An arginine on a loop of the target is the most distinctive residue of this site, reaching into an aspartate-rich patch of the antibody's heavy chain. The target is a peptidase M23 domain-containing protein from Halomonas, possibly just one domain of it, and the binder is an antibody Fv. All structures and outcomes here are model predictions, so experiments might show different effects on binding.

Target: MRRFGADSRGTLQPMLLATQAGAKAQAVAPGEVRFADGMRQLGDVVIIHHADNLQTVYALCERILVRVGQQVSAGDPLCDVGQSSTTQRYDLLFDLRQGGKPIDPRQVLR

Starting Fv: VH: EVQLQESGPSLVKPSQTLSLTCSVTGDSITNGDWNWIRKFPGNKLEYMGYIDSDGDTDYSPSLKSRISITRDTSKNQHYLQLNSVTSEDTATYYCASNGLSYMPFFAYWGQGTTLTVSS VL: DIVMTQSHKFMSTSVGHRVSITCKASQDVSYRLAWYQQKPGQSPKLLIYWASSRYTGVPDRFTGSGSGTDFTLTISNVQSEDLADYFCQQLKSLPYTFGGGTKLEIK

Structure prediction before any mutation:
Amino acid sequence: MRRFGADSRGTLQPMLLATQAGAKAQAVAPGEVRFADGMRQLGDVVIIHHADNLQTVYALCERILVRVGQQVSAGDPLCDVGQSSTTQRYDLLFDLRQGGKPIDPRQVLR
Amino acid sequence: EVQLQESGPSLVKPSQTLSLTCSVTGDSITNGDWNWIRKFPGNKLEYMGYIDSDGDTDYSPSLKSRISITRDTSKNQHYLQLNSVTSEDTATYYCASNGLSYMPFFAYWGQGTTLTVSS
Amino acid sequence: DIVMTQSHKFMSTSVGHRVSITCKASQDVSYRLAWYQQKPGQSPKLLIYWASSRYTGVPDRFTGSGSGTDFTLTISNVQSEDLADYFCQQLKSLPYTFGGGTKLEIK
């Protein structure tokens, strides 16, 4: 099931970013793809390991455009954003972690 | 921060049902997956199963006929039940979580509770 | 079940040395591999996730490497507090099996 709302860990929660039909999720920084597959309740998911022990997560994808082990640059397309069967919206789930702990995603979203 | 605490009896007789509670603070059990692991006297760890944010469960095949994981969201607790125990079920039982399904690695562990199955 | 094999049940070393603990999966697990440290009387602690990412608070002398079936945890500049059991775990498919563990002893 897709989760939406405050993370009870008392820190920043994953962001749900509004997009439109045909939108692609793009890498926010250079890195290496560590995961590119489906996950329960999350559709297709891409996870990228970056410098400084940062990881980014791109979920609710309908089609993955990268493979595990692939090197990416900032702006590279990672996946096609999927459409929710419930809301009919094209929303991307995005999360930023350092050492497994959440960090404010707005630091890298520009 | 998320904290987990196991509780329950320390001794159970063969053929009885083992029942343990994991109490969670610092996060809602409706977030992420909540797992049970046990460590045998020989220092071997065994993954037992999970209950996810929706209350759906999945179990290790070797335990599937005897195990049940349930929850009470109003108490923020989840429960392990293991039926028809034998001395081979003597172990230290842990609950553990990552809090997020896309971070499946267990960052948070309870202190563990040792349960002995003996006549 | 995916079998995780840690070929050395015991390893002994001295403070300041380097040690490498190996873990082999019976089939491809990609990067879905974690390393845990368990000191006597304590619960396991996450060291490494996604095969090579260091969990917050873990000293940089702990390094994870590998993918697929062959994985290594390297501890450089070993300290006396590194006395513990070390376990790998695959998280590709249920049951999420653990390696048999490697006990690190400090002379």

Numbering runs sequentially along each chain, not by an antibody scheme. Binder residues are marked heavy or light; the others, such as that arginine, Arg40, belong to the target. The starting Fv serves as the current lead.

Step 1 puts asparagine in place of heavy Tyr102 and glutamine in place of light Arg54, and is strongly disfavored by the calculation. The tyrosine, in CDR-H3, lies against Met39, Leu42 and Val57 and hydrogen-bonds to Asp95. The shorter asparagine gives this up and the pose shifts. Light 54 keeps its backbone bond to Asn53, so the heavy swap is the likelier cause.

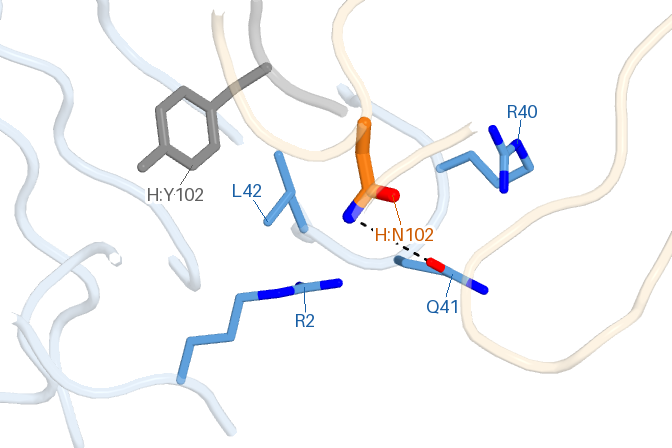
Asparagine in place of heavy Tyr102 near Arg40, Gln41 and Leu42, with the old binder laid onto the new pose (old side chain gray, new orange, target blue). Each close-up shows one of several predicted models, with close polar atoms joined by dashes; the discussion ignores those that don't recur across predictions.

Step 2, phenylalanine in place of heavy Tyr102 and asparagine in place of light Ser53, comes out far behind in the prediction. The ring still meets Leu42 and Val57 but has no hydroxyl for Asp95. Light Asn53 adds a hydrogen bond to Arg34, while light Tyr31 and light Trp50 lose theirs to Glu32 and Arg34.

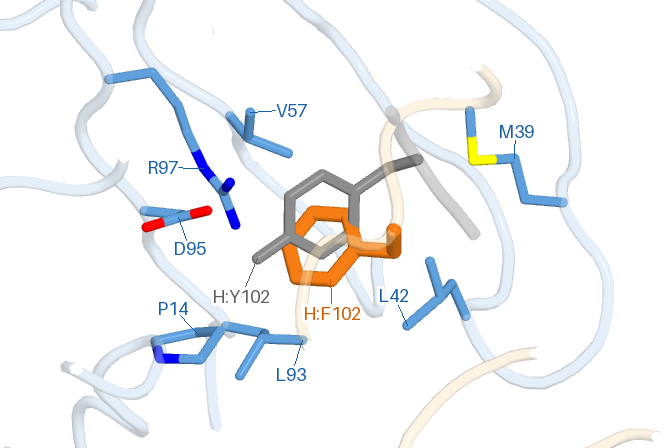
Phenylalanine in place of heavy Tyr102, with Pro14, Leu42, Val57 and Asp95.

Phenylalanine in place of heavy Asp52, with asparagine in place of light Tyr55, is predicted to impair binding in step 3. The new CDR-H2 ring rests on Arg40 and Gln41, but the pose moves and heavy Asp33 loses its salt bridge to Arg40. Light Asn55 no longer covers Gly100.

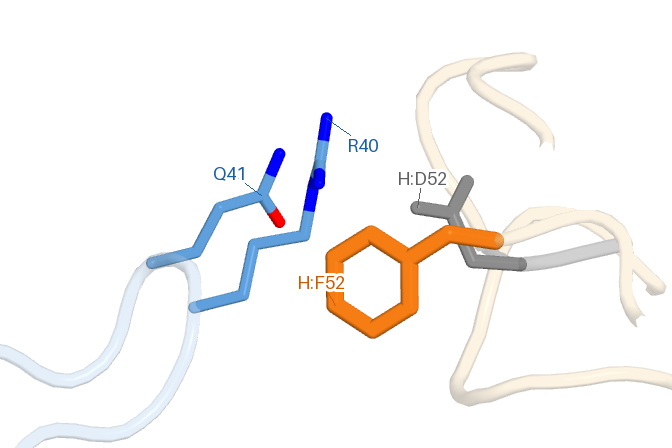
Phenylalanine in place of heavy Asp52, beside Arg40 and Gln41.

Step 4 combines tryptophan in place of heavy Asn31, lysine in place of light Trp50 and asparagine in place of light Thr56. The calculation strongly disfavors it and cannot place the antibody reliably, so the new contacts are unknown. Lysine is plausibly a poor substitute for a ring lying on hydrophobic Phe35 and Ile47.

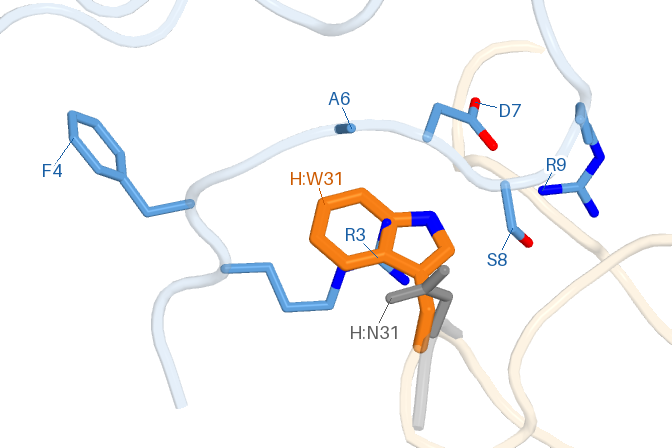
Tryptophan in place of heavy Asn31, laid onto the earlier pose near Asp7, Ser8 and Arg9.

In step 5, phenylalanine in place of heavy Tyr102 and tryptophan in place of light Tyr96 come out behind in the prediction. Neither residue at light 96 keeps steady contact with the target. Heavy 102 retains its packing but again loses the Asp95 hydrogen bond, suggesting that this pocket needs more than a hydrophobic filler.

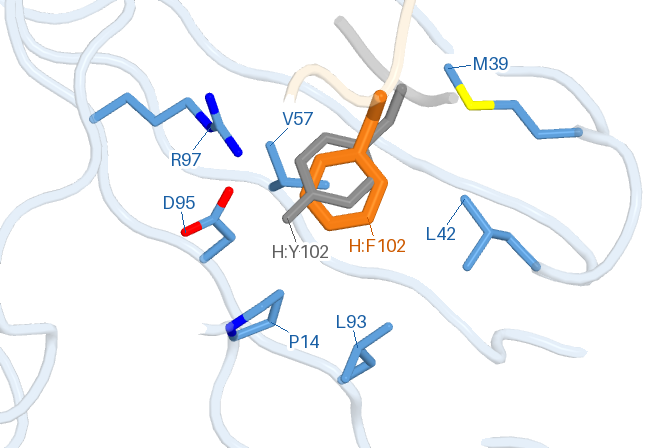
Phenylalanine in place of heavy Tyr102, among Met39, Leu42, Val57 and Asp95.

Step 6 brings serine in place of heavy Asp54, tryptophan in place of heavy Tyr108 and tyrosine in place of light Ser52, and is predicted to impair binding greatly. Heavy 54 lets go of Gln41, and heavy 108 loses its faint contact with Lys101. Light 52, in CDR-L2, merely leans on Arg34 where it once formed a hydrogen bond.

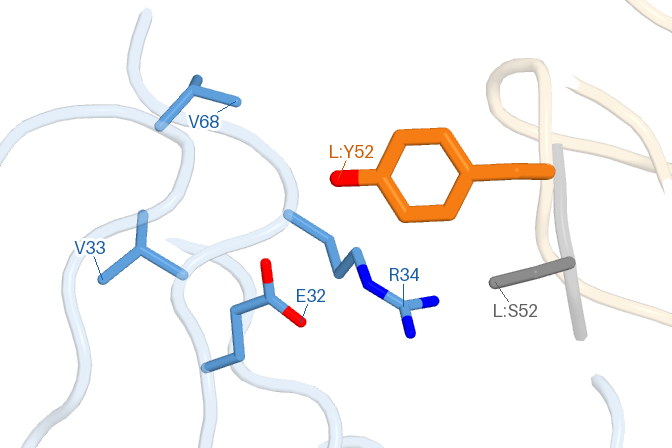
Tyrosine in place of light Ser52, near Glu32 and Arg34.

Step 7 has tryptophan in place of heavy Asp52, isoleucine in place of light Ser52 and alanine in place of light Arg54. It falls far behind in the prediction. Nonpolar groups now press on Arg40 and Arg34, which probably prefer oxygen partners. Heavy Asp56 takes over the Arg40 salt bridge from heavy Asp33, and light Ala54 keeps the backbone bond to Asn53.

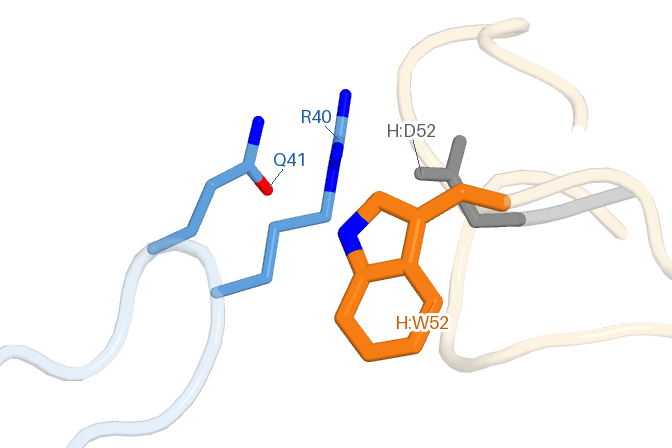
Tryptophan in place of heavy Asp52, beside Arg40 and Gln41.

For step 8, phenylalanine in place of heavy Met103 and glutamate in place of heavy Ala107 are favored by the calculation. Methionine only grazes Gly100, whereas the flat ring settles on it; glycine, having no side chain, leaves its backbone exposed. Glutamate forms a salt bridge with Lys101, which alanine cannot. Either may help, and both enter the current lead.

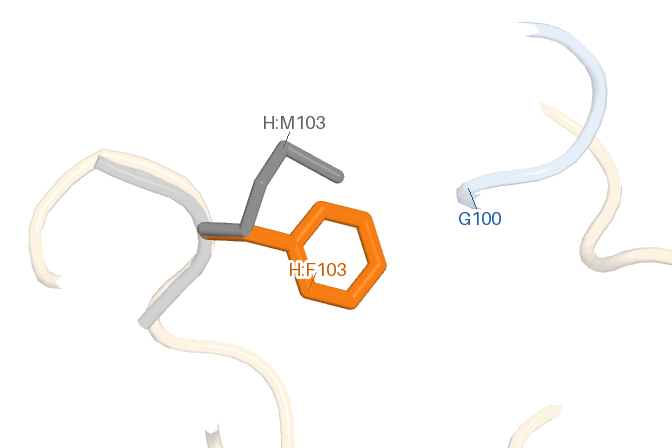
Phenylalanine in place of heavy Met103, next to Gly100.

Step 9 introduces tyrosine in place of heavy Leu100, glutamine in place of light Arg32 and aspartate in place of light Ser52, and is predicted to improve binding. The tyrosine lies on Pro14, where leucine had only glancing contacts. Light Asp52 turns a hydrogen bond with Arg34 into a salt bridge. Light Gln32 stays on Phe35, though it forfeits the bridge to Asp37. All three swaps carry forward.

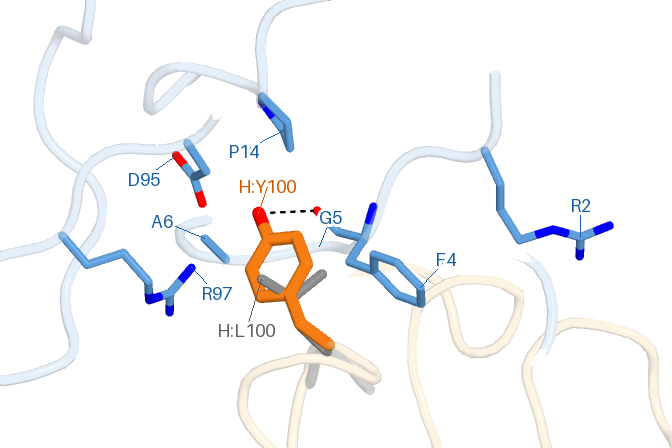
Tyrosine in place of heavy Leu100, near Pro14, Asp95 and Arg97.

Step 10 changes the light chain alone: valine in place of Tyr31, glutamate in place of Asp52 and leucine in place of Tyr55. It comes out far behind in the prediction, with no dependable pose. The removed tyrosines had hydrogen-bonded to Glu32 and Lys101, which aliphatic side chains cannot do. The effect of lengthening the acid cannot be separated out.

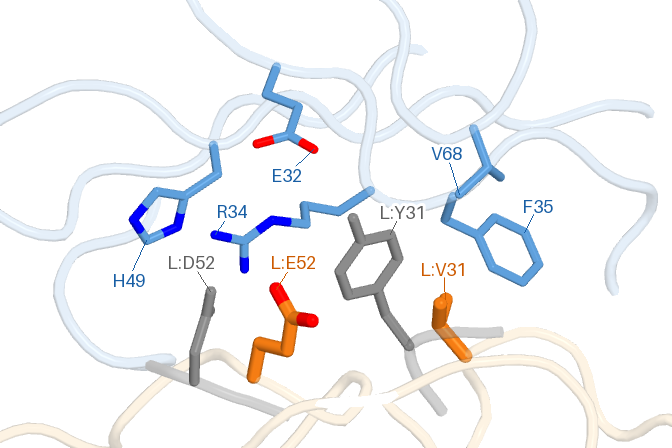
Valine in place of light Tyr31 and glutamate in place of light Asp52, near Glu32, Arg34 and Val68.

With aspartate in place of heavy Ser53 and arginine in place of both heavy Tyr100 and heavy Tyr108, step 11 comes out about level in the prediction and is not kept. Heavy Arg100 trades Pro14 for a hydrogen bond to the Leu12 backbone, close to the like-charged Arg97. Heavy 107 and heavy 108 lose their bonds to Lys101, and heavy 53 stays marginal. The contacts do not explain why this costs so little.

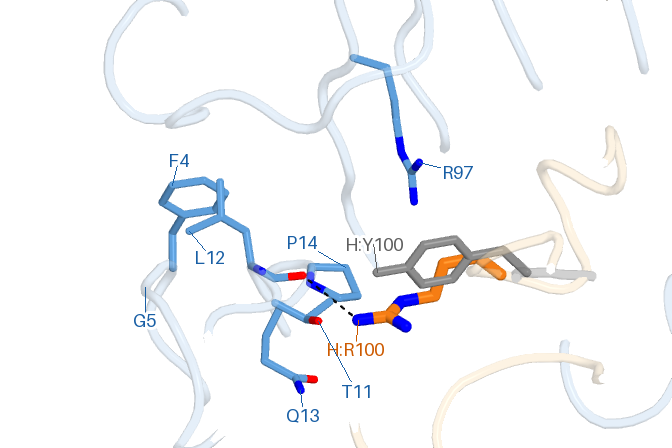
Arginine in place of heavy Tyr100, near Leu12, Pro14 and Arg97.

Step 12 places threonine at heavy Ser101, phenylalanine at heavy Tyr102 and leucine at light Tyr31, and the calculation strongly disfavors it. Threonine, like serine, hardly engages the target. The other swaps keep much of their packing but drop the hydrogen bonds to Asp95 and Glu32, probably leaving those acids short of partners.

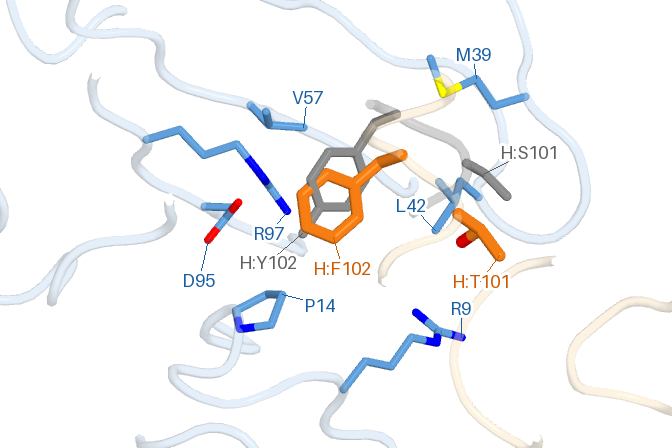
Phenylalanine in place of heavy Tyr102 and threonine in place of heavy Ser101, near Met39, Leu42 and Asp95.

Asparagine in place of heavy Asp52 and leucine in place of light Tyr55, step 13, are predicted to impair binding. In the current lead this aspartate forms a salt bridge with Arg40, which the neutral amide cannot sustain. Leucine gives up the tyrosine's packing on Gly100 and Lys101 and its hydrogen bond to that lysine.

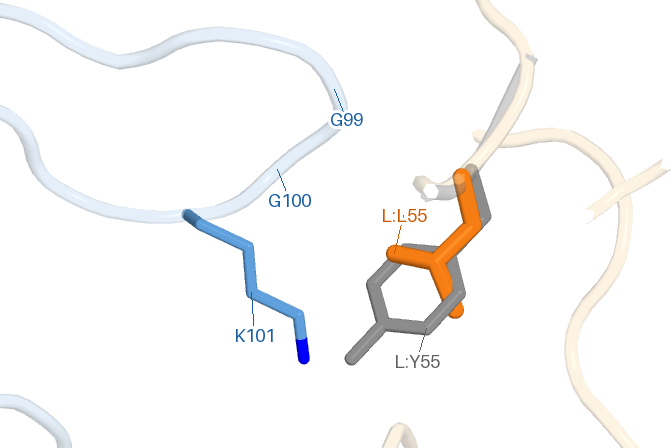
Leucine in place of light Tyr55, beside Gly99, Gly100 and Lys101.

Step 14 uses isoleucine in place of heavy Ser101, aspartate in place of heavy Tyr102 and valine in place of light Leu91, and comes out ahead in the prediction. Isoleucine fits against Gln41 and Leu42, covering the leucine that heavy 102 vacates. The aspartate sits close to Asp95, normally a repulsive arrangement, but a salt bridge with Arg97 may compensate. Light 91 has no steady target contact either way. All three join the current lead.

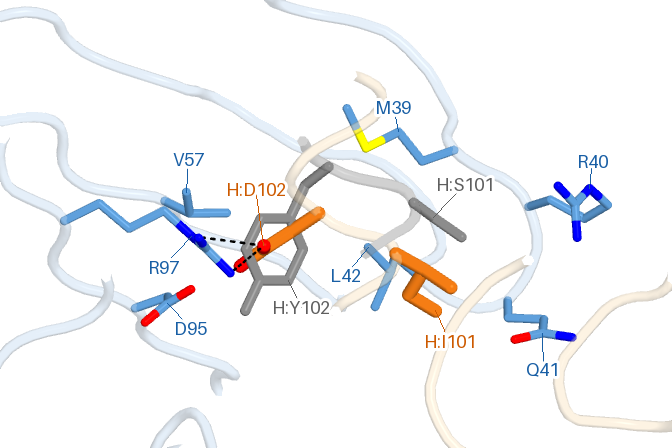
Aspartate in place of heavy Tyr102 and isoleucine in place of heavy Ser101, with Gln41, Leu42, Asp95 and Arg97.

Step 15 restores tyrosine in place of heavy Asp102, arginine in place of light Gln32 and serine in place of light Asp52. The calculation disfavors it. The hydrogen bond to Asp95 and the bridge to Asp37 return, while the bridges to Arg97 and Arg34 go, suggesting that pairing with these arginines is worth more.

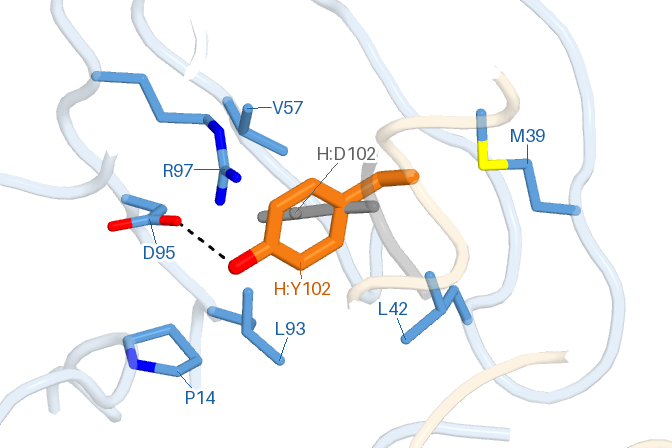
Tyrosine in place of heavy Asp102, among Leu42, Val57, Asp95 and Arg97.

In step 16, serine in place of heavy Ile101, tyrosine in place of heavy Asp102 and glycine in place of light Ser30 are predicted to impair binding sharply. Heavy 101 leaves Gln41 and Leu42, the Arg97 bridge goes, and the pose shifts, pulling heavy Asp33 and heavy Tyr50 off Arg40. Light Ser30 offered little direct contact to lose.

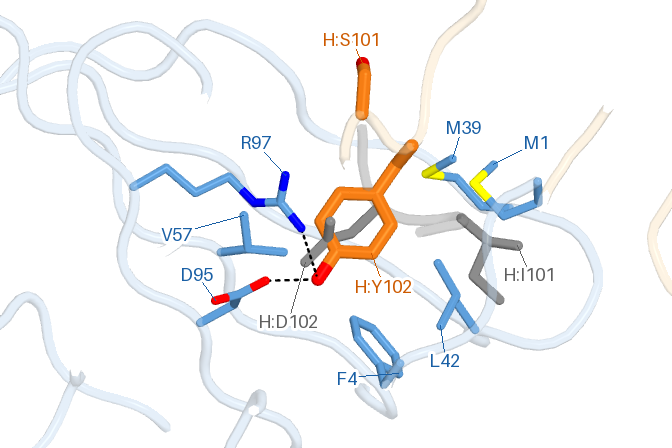
Tyrosine in place of heavy Asp102 and serine in place of heavy Ile101, near Leu42, Val57, Asp95 and Arg97.

Step 17 sets tyrosine in place of heavy Asp27, asparagine in place of light Tyr55 and tyrosine in place of light Thr56, and lands far behind in the prediction. Heavy 27 sheds a like-charge clash with Asp7, but also its hold on Arg9 and Thr11. Light 55 releases Gly100 and Lys101, while light 56 keeps its contacts. Farther away, heavy Ile101 comes off Gln41 and Leu42.

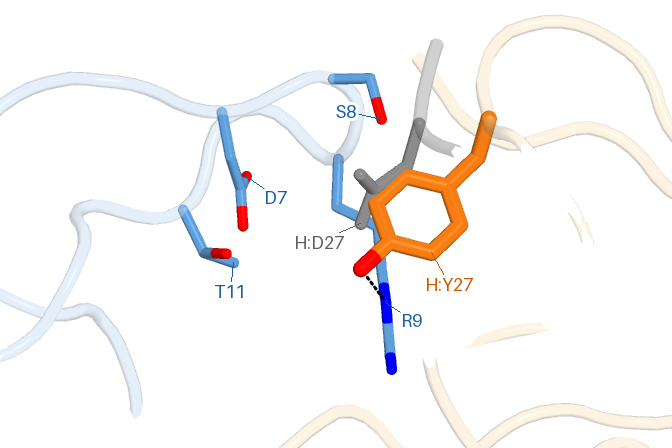
Tyrosine in place of heavy Asp27, near Asp7, Arg9 and Thr11.

The best design is that of step 14, which includes the swaps from steps 8 and 9. It comes out far ahead of the start in the prediction, with a confidently modelled interface.

Final Fv: VH: EVQLQESGPSLVKPSQTLSLTCSVTGDSITNGDWNWIRKFPGNKLEYMGYIDSDGDTDYSPSLKSRISITRDTSKNQHYLQLNSVTSEDTATYYCASNGYIDFPFFEYWGQGTTLTVSS VL: DIVMTQSHKFMSTSVGHRVSITCKASQDVSYQLAWYQQKPGQSPKLLIYWADSRYTGVPDRFTGSGSGTDFTLTISNVQSEDLADYFCQQVKSLPYTFGGGTKLEIK

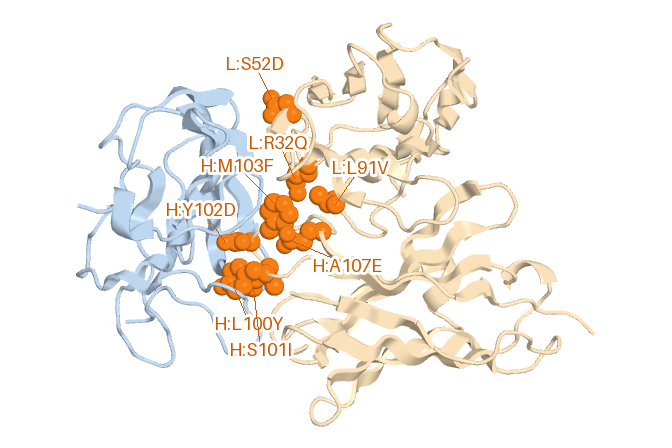
The final complex, target pale blue and binder pale orange, with side chains that differ from the start as orange spheres.

Since swaps always came in groups, single-position preferences are inferences. The predictions favor acids facing the target's basic residues: heavy Asp33 and heavy Asp52 at Arg40, heavy Asp102 at Arg97, heavy Glu107 at Lys101 and light Asp52 at Arg34. They favor hydrophobic cover nearby, with heavy Ile101 on Leu42, heavy Phe103 on Gly100 and light Trp50 on Phe35 and Ile47; heavy Tyr100 on Pro14 seems more replaceable. Light Tyr31 and light Tyr55 appear to need a side chain that both packs and hydrogen-bonds. The calculation argues against removing those tyrosines, putting bulky uncharged groups at position 52 of either chain, or leaving heavy 102 without a polar link to Asp95 or Arg97.